# A nanobody against the helices of a DUF2018 protein

The starting design was a 113-residue nanobody that lay across a helical face of a DUF2018 family protein from Campylobacterales, touching it with all three CDRs and part of its framework.

Target: MSELQYLPLLNVEYFKAFNNTENIEIQNAVKISLMMVKGFREILDELNFDEEKLRTLQFNLDDNYEVVEEIFKTMNESEIKKNLDDLLTQMVKLEMEIGDLILEHRHAS

Starting nanobody: EVQLVESGGGVVQPGGSLRLSCVASRIIYQPLMVAWYRQTPGNQRDWLATIVRNGRTLYADSVKGRFTVSRDNAKNTVYLQMNSLRPEDTALYYCRDGRDVYWGQGTLVTVSS

Structure prediction before any mutation:
């Protein structure tokens, strides 16, 4: 099942919600998240389906999720906290979608 | 390598409840996220719910309010509590580690009078 069209973080406009934050930890976490999204797009654009790169990205998403979660749980209620909550949700969905893509590819061959 | 085994399926009347279990084969391995899916014959698997190690839960709109995902770390088990069951919930149910790309055998739920 492909849910890629329903993942807002795959649109670069998604990350504009984090513009102008003064917190360096949030800035770094968002930058890493954006790099992972760009990395995902690059993997999908490759001529051959590269399962190993996709699985590596899944492990990196796990690690980044833990970093963002640690920042999130220390924050007071704010607009930026709500945006981080949504980013955490989107990262989980992206990791699941990567798994679905791998499964679909295995079945098509 | 994580091996997850589904259980708890059965036959239940409309309006009934059932709790499915997803047990990890290795007690020291705890996946970051576990997701539940279901499949009817001739259709793709539908995602239902996900639970993350730190307690975050996600639900598909179709089951929100009726299904609850939870975990018991001591038993290395993830549960799907299904309430207010309907005939359209009849399906083969699967759990999957978010990083794994394997399907188990599933557990069959039949909602029928």
């Amino acid at each position: 099942m492909s849910e890629l069209q329903y993942l807002p973080l795959l649109n670069v406009e998604y990350f504009k919600a984090f513009n102008n934050t003064e917190n360096i930890e949030i800035q770094n976490a968002v930058k890493i998240s954006l790099m992972m999204v760009k990395g995902f797009r690059e993997i999908l654009d490759e001529l051959n389906f590269d399962e190993e790169k996709l699985r590596t990205l899944q492990f990196n998403l796990d690690d980044n999720y833990e970093v963002v979660e640690e920042i999130f749980k220390t924050m007071n209620e704010s607009e930026i906290k709500k945006n981080l909550d949504d980013l955490l949700t989107q990262m989980v969905k992206l990791e699941m979608e990567i798994g679905d893509l791998i499964l679909e590819h295995r079945h098509a061959s | 390598e994580v091996q997850l085994v589904e259980s708890g399926g059965g036959v239940v009347q409309p309006g009934g409840s059932l709790r499915l279990s997803c047990v990890a084969s290795r007690i020291i391995y705890q996946p970051l996220m576990v997701a539940w899916y279901r499949q009817t014959p001739g259709n793709q698997r539908d995602w239902l719910a996900t639970i993350v190690r730190n307690g975050r839960t996600l639900y598909a709109d179709s089951v929100k309010g009726r299904f609850t995902v939870s975990r018991d770390n001591a038993k290395n088990t993830v549960y799907l509590q299904m309430n207010s069951l309907r005939p359209e919930d009849t399906a083969l149910y699967y759990c999957r580690d978010g990083r794994d790309v394997y399907w188990g055998q599933g557990t069959l739920v039949t909602v029928s009078s």

Numbering is sequential along each chain, not by an antibody scheme. In CDR1, L32 rested on target D62 and Y65, and M33 on target V92 and E95. In CDR2, R53 paired with target E66 and R56 with target E69 and D85, while V52 and L58 met target V92. The nanobody's W47 and T50 covered target M96. In CDR3, R96 and R99 formed salt bridges to target D100 and D62, respectively.

Every structure and outcome here was computed, and none was measured in an assay.

## CDR1 and its neighbouring loops

Following L32→F + R99→Y, predicted binding was enhanced over the start. F32 kept the leucine's contacts and also reached target E95. Y99 replaced the salt bridge to target D62 with a hydrogen bond, stayed against target Q58 and F59, and bonded through its backbone to target R55, although V101 lost its backbone bond to target R106. The rings may have covered the helical surface better, but neither was tested alone. This mutant became the current lead.

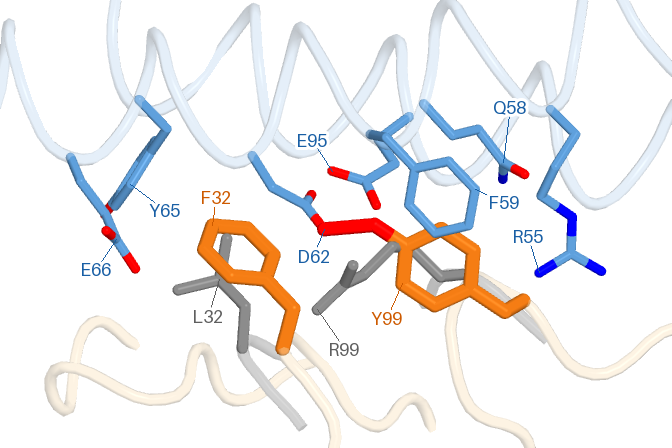
L32→F + R99→Y near target F59, D62, Y65 and E95, with old side chains gray, new ones orange and target residues blue. Each close-up shows one of several predicted models, with close polar atoms joined by dashes; the discussion ignores those that don't recur across predictions.

The F32→M + L58→T mutant was expected to bind far less avidly than the current lead. It had no reliable placement, so new contacts could not be read. Losing the ring over target Y65 or shortening the leucine over target T89, V92 and K93 could each have contributed.

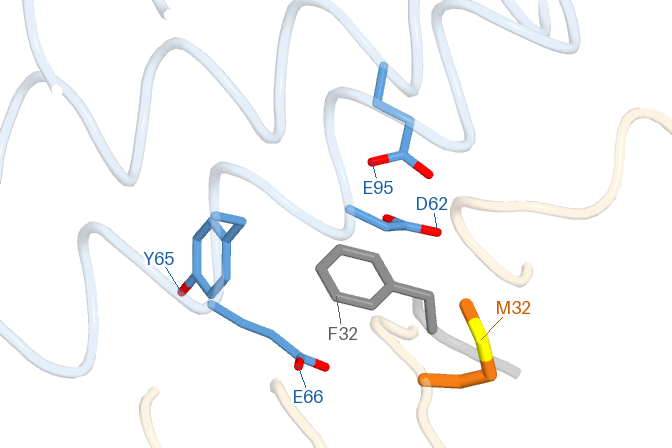
F32→M with target D62, Y65, E66 and E95.

With F32→V alone, the modelled complex was likely looser. Valine touched target D62 but no longer Y65 or E95, and M33 left target V92. A short, branched side chain apparently could not span this patch, and F32 stayed.

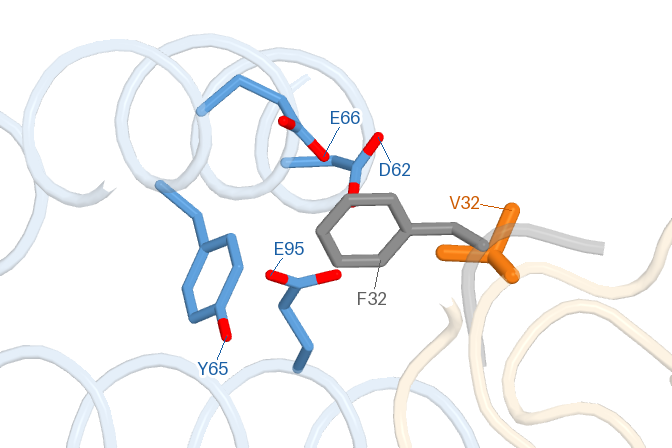
F32→V with target D62, Y65, E66 and E95.

After M33→Q + G98→N, computed binding was greatly reduced. Methionine had lain on target V92 and E95, whereas glutamine only grazed E95. N98 kept the backbone bond to target Q58 and reached target M96, but F32 came off target D62 and Y65, suggesting that CDR1 had been unseated.

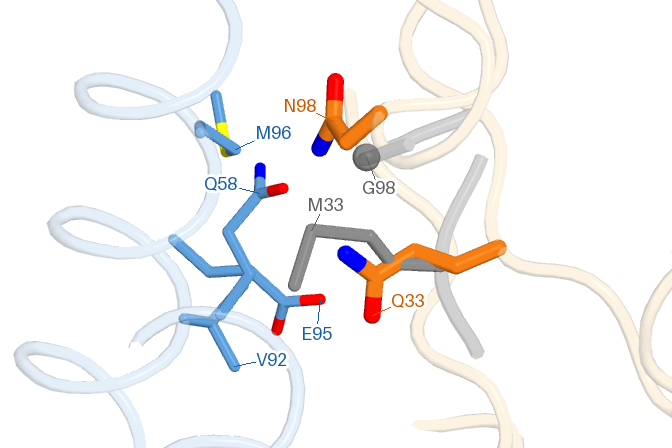
M33→Q + G98→N with target Q58, V92, E95 and M96.

The L58→F + Y102→M mutant was predicted to bind less avidly. F58 held target T89 and V92 but lost K93, and nearby R56 lost its hydrogen bond to target Y65, perhaps because the ring crowded CDR2. Methionine at 102 gave up the tyrosine's hydrogen bond to target R106 and merely brushed target L103.

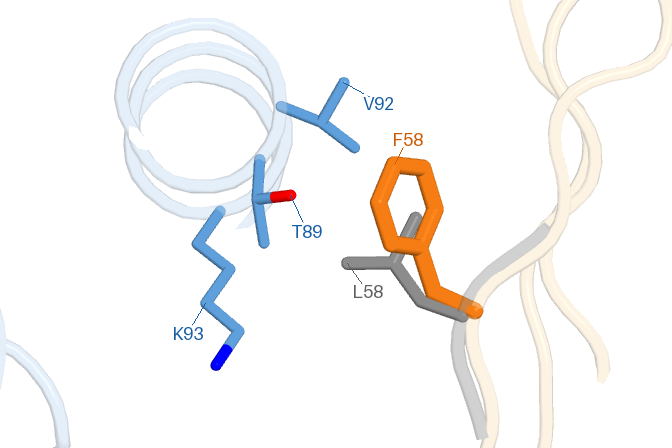
L58→F with target T89, V92 and K93.

The complex bearing F32→Y + Y99→T was modelled as looser than that of the current lead. Y32 missed target E95, while T99 retained target Q58 and F59 but lost the bonds to target R55 and D62. W47 and T50 also left target M96. Threonine may have lacked reach, though the added hydroxyl at 32 could share the blame.

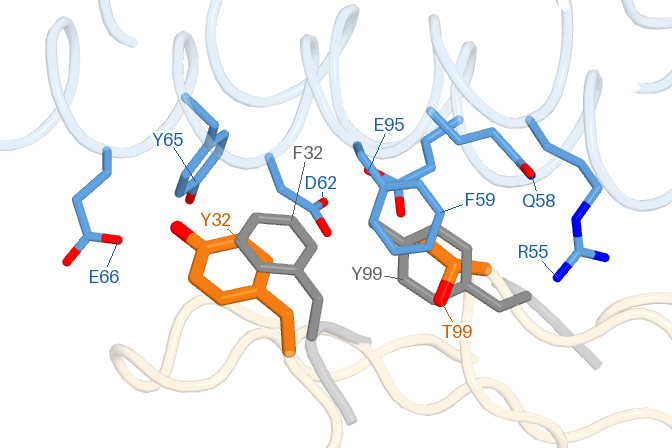
F32→Y + Y99→T with target R55, Q58, F59, D62, Y65 and E95.

Following F32→Y + R96→D, predicted binding fell sharply, and no dependable complex emerged. R96 had paired with target D100 and leaned on target L103. An aspartate there would set acid against acid, a plausible cause that this double mutant did not isolate.

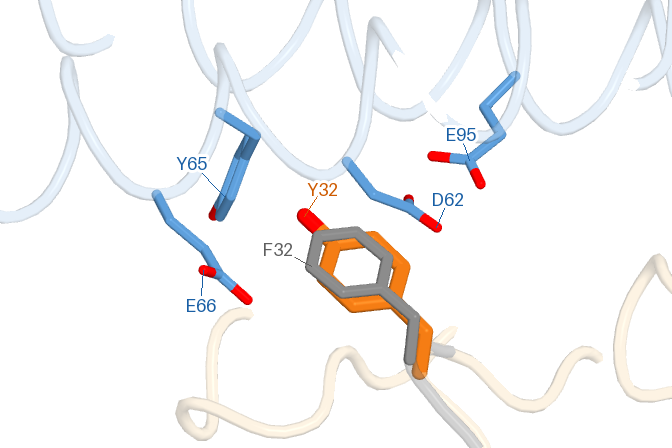
F32→Y with target D62, Y65, E66 and E95.

## Around CDR3 and target R55

The nanobody with D100→A was expected to bind more avidly. Its aspartate had only skimmed target L103, whereas the alanine made a backbone hydrogen bond to target R55. R96 also regained a bond to the backbone of target M96. Removing a charge with no target partner may have let the loop settle, and this became the current lead.

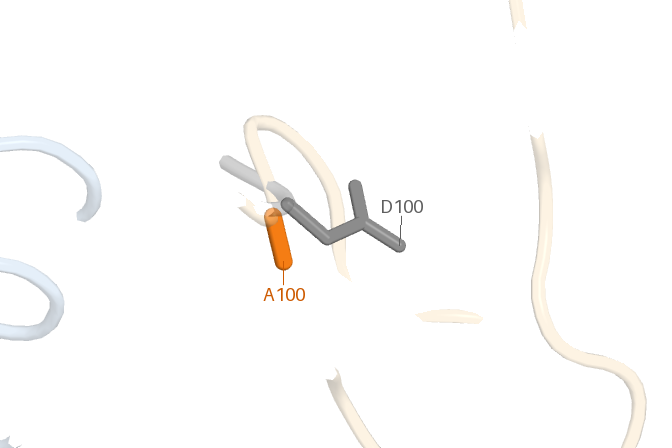
The nanobody's D100→A, with no target residue near enough to draw.

With R56→E + Y99→V, the computed complex was far looser. R56 had bridged target E69 and D85 and contacted target Y65 and L88. Glutamate kept only a faint touch on target Y65, probably because the two acids repelled it. V99 preserved the tyrosine's contacts with target R55, Q58 and F59, so suspicion fell mainly on the charge reversal.

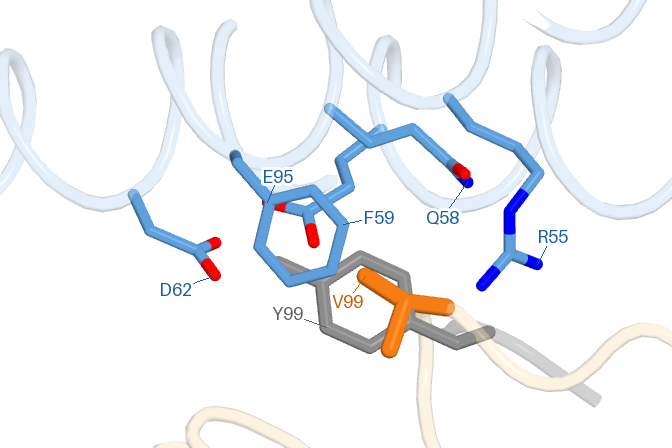
Y99→V with target R55, Q58, F59, D62 and E95.

After G98→S + V101→T, predicted binding was enhanced. Serine kept the glycine's backbone bond to target Q58, added another to target R55 and hydrogen-bonded to target E95. T101 sat on target R106 as valine had. F32 regained target E95, while M33 left target V92 and E95. The serine's bonds offered the likelier explanation, but it was not tested alone, and both substitutions entered the current lead.

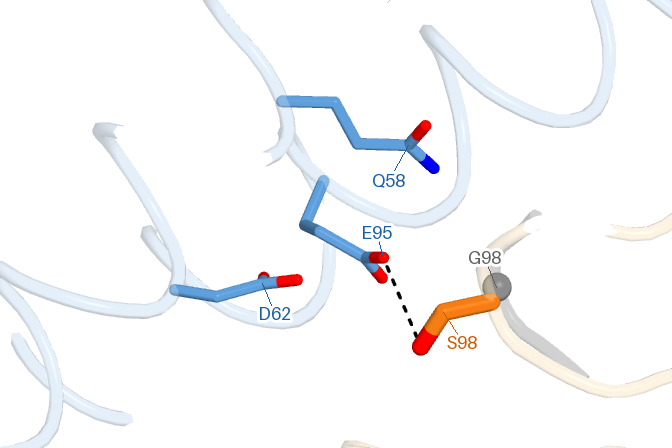
G98→S with target Q58, D62 and E95.

The S98→N + A100→L mutant was predicted to bind less avidly. N98 still bonded to target Q58 and E95, but both positions lost their backbone bonds to target R55, and L100 scarcely reached target L103. Framework Y37 also let go of target D100. Larger side chains seemed to fit this turn poorly.

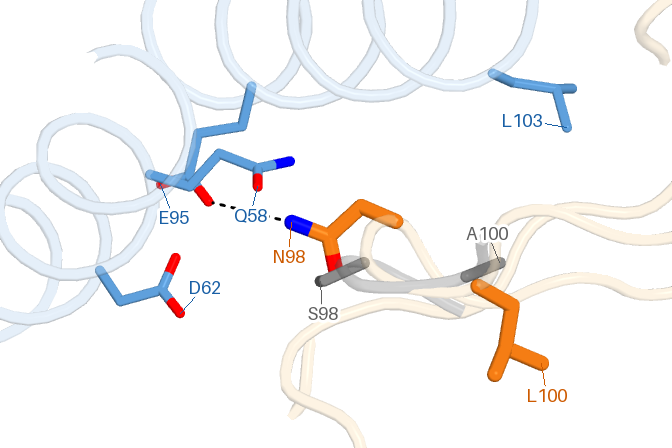
S98→N + A100→L with target Q58, D62, E95 and L103.

## CDR2 and CDR1 over target Y65 and V92

With N54→S, the modelled complex was about as tight as before. Serine lost the asparagine's hydrogen bond to target E69 but kept the one to target Y65 and still lay against both, so the lost bond appeared dispensable. The current lead retained N54.

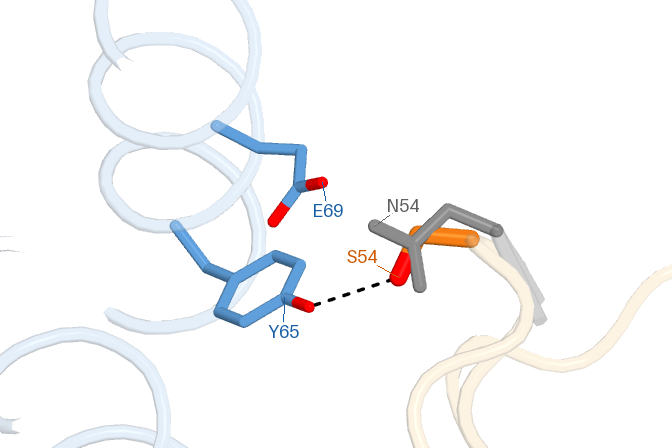
N54→S with target Y65 and E69.

Following F32→L + V52→A, computed binding was reduced. The phenylalanine had covered target D62, Y65, V92 and E95, but leucine found no lasting contact. A52 kept target Y65 and lost V92. Shrinking both side chains presumably left their shared patch underfilled.

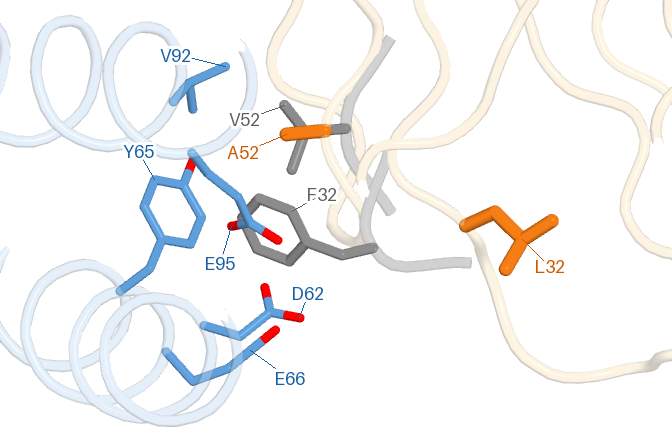
F32→L + V52→A with target D62, Y65, V92 and E95.

The R56→G mutant was expected to bind far less avidly, and it could not be placed with confidence. Glycine removed the side chain that had bridged target E69 and D85, bonded to target Y65 and T89, and lain along target L88. This single substitution pointed to R56 as an anchor, though added loop flexibility may also have mattered.

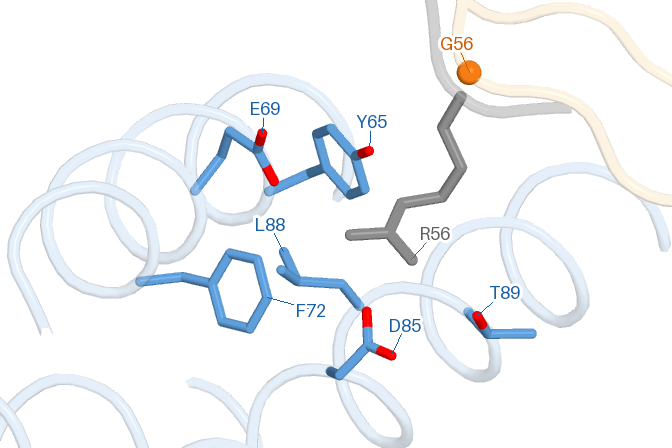
R56→G laid onto the earlier design's pose, with target Y65, E69, D85, L88 and T89.

The complex bearing R53→K was predicted to be about as tight as that of the current lead. Lysine preserved the salt bridge to target E66, suggesting that either positive side chain would serve. R53 was kept.

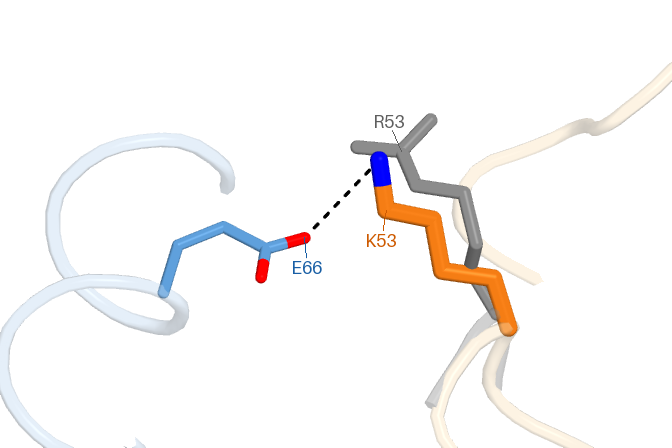
R53→K with target E66.

After L58→I + A100→W, predicted binding dropped steeply. Isoleucine stayed on target V92 and K93 but lost T89. Tryptophan forfeited the alanine's backbone bond to target R55 and hardly touched that residue. Bulk at 100 again looked unhelpful, although altered branching at 58 may have added to the cost.

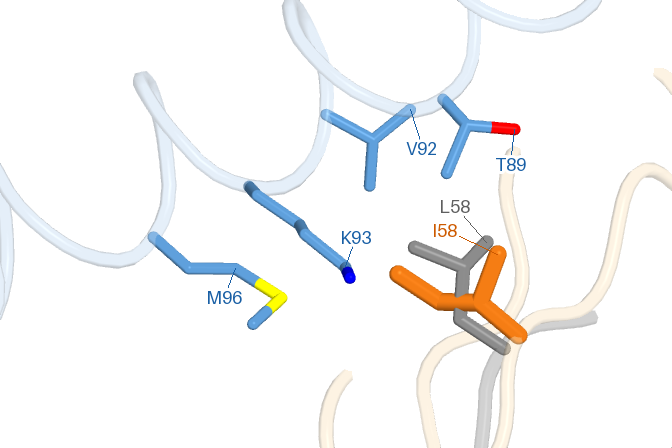
L58→I with target T89, V92, K93 and M96.

The nanobody with M33→Q alone was expected to bind far less avidly. Glutamine traded the methionine's packing against target M96 for a hydrogen bond to target E95, and F32 lost target D62, Y65 and E95. As in the earlier mutant carrying Q33, the neighbouring ring lost its hold, which suggested that M33 helped position it.

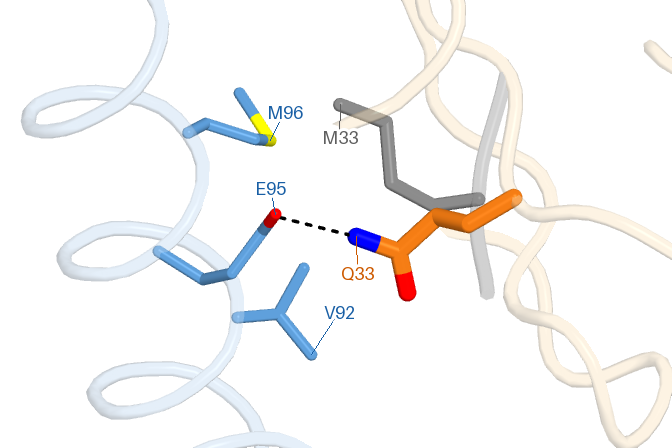
M33→Q with target V92, E95 and M96.

With F32→K + T50→H, the modelled complex was far looser. K32 gained a salt bridge to target E66 and a bond to the backbone of target D62, but gave up target V92 and E95. H50 met target V92 in place of M96, which W47 also lost. The new polar contacts apparently did not repay the disturbed packing.

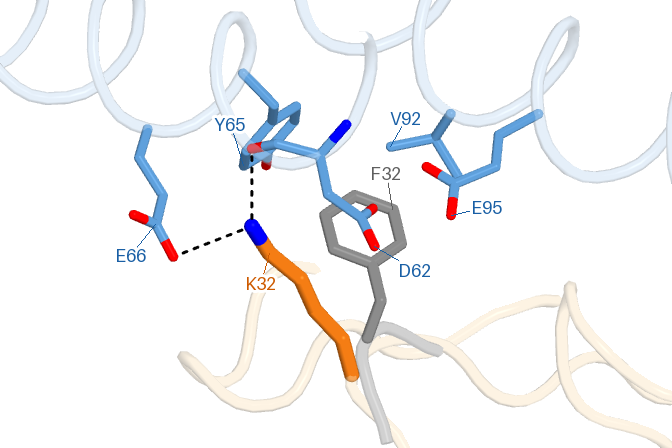
F32→K with target D62, Y65, E66, V92 and E95.

## The whole interface

The best design carried L32→F + G98→S + R99→Y + D100→A + V101→T. It was predicted to bind far better than the start, with a confidently modelled interface.

Final nanobody: EVQLVESGGGVVQPGGSLRLSCVASRIIYQPFMVAWYRQTPGNQRDWLATIVRNGRTLYADSVKGRFTVSRDNAKNTVYLQMNSLRPEDTALYYCRDSYATYWGQGTLVTVSS

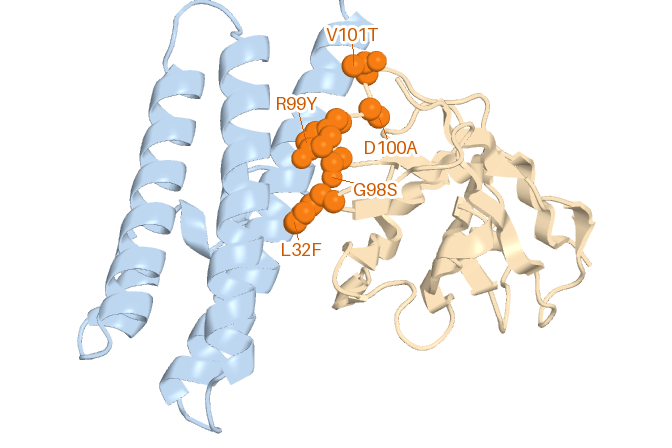
The final complex, with the target pale blue, the nanobody pale orange and side chains that differ from the start as orange spheres.

The predictions favored a binder with a hydrophobic centre over target Y65, V92 and M96: phenylalanine at 32 and methionine at 33, supported by W47, T50, V52 and L58. Around it they favored positive charges facing the target's acids, most clearly R56 at target E69 and D85, probably R96 at target D100, and either arginine or lysine at 53. Position 54 accepted asparagine or serine. In CDR3, they favored tyrosine at 99 between a small serine and alanine, with the loop's backbone bonded to target R55 and Q58.

They disfavored shortening F32, putting glutamine at 33 and removing the arginine at 56. On the weaker evidence of paired substitutions, they also disfavored acids at 56 or 96, replacements for L58 and larger side chains at 98 or 100, as well as new polar contacts gained at the expense of the central packing.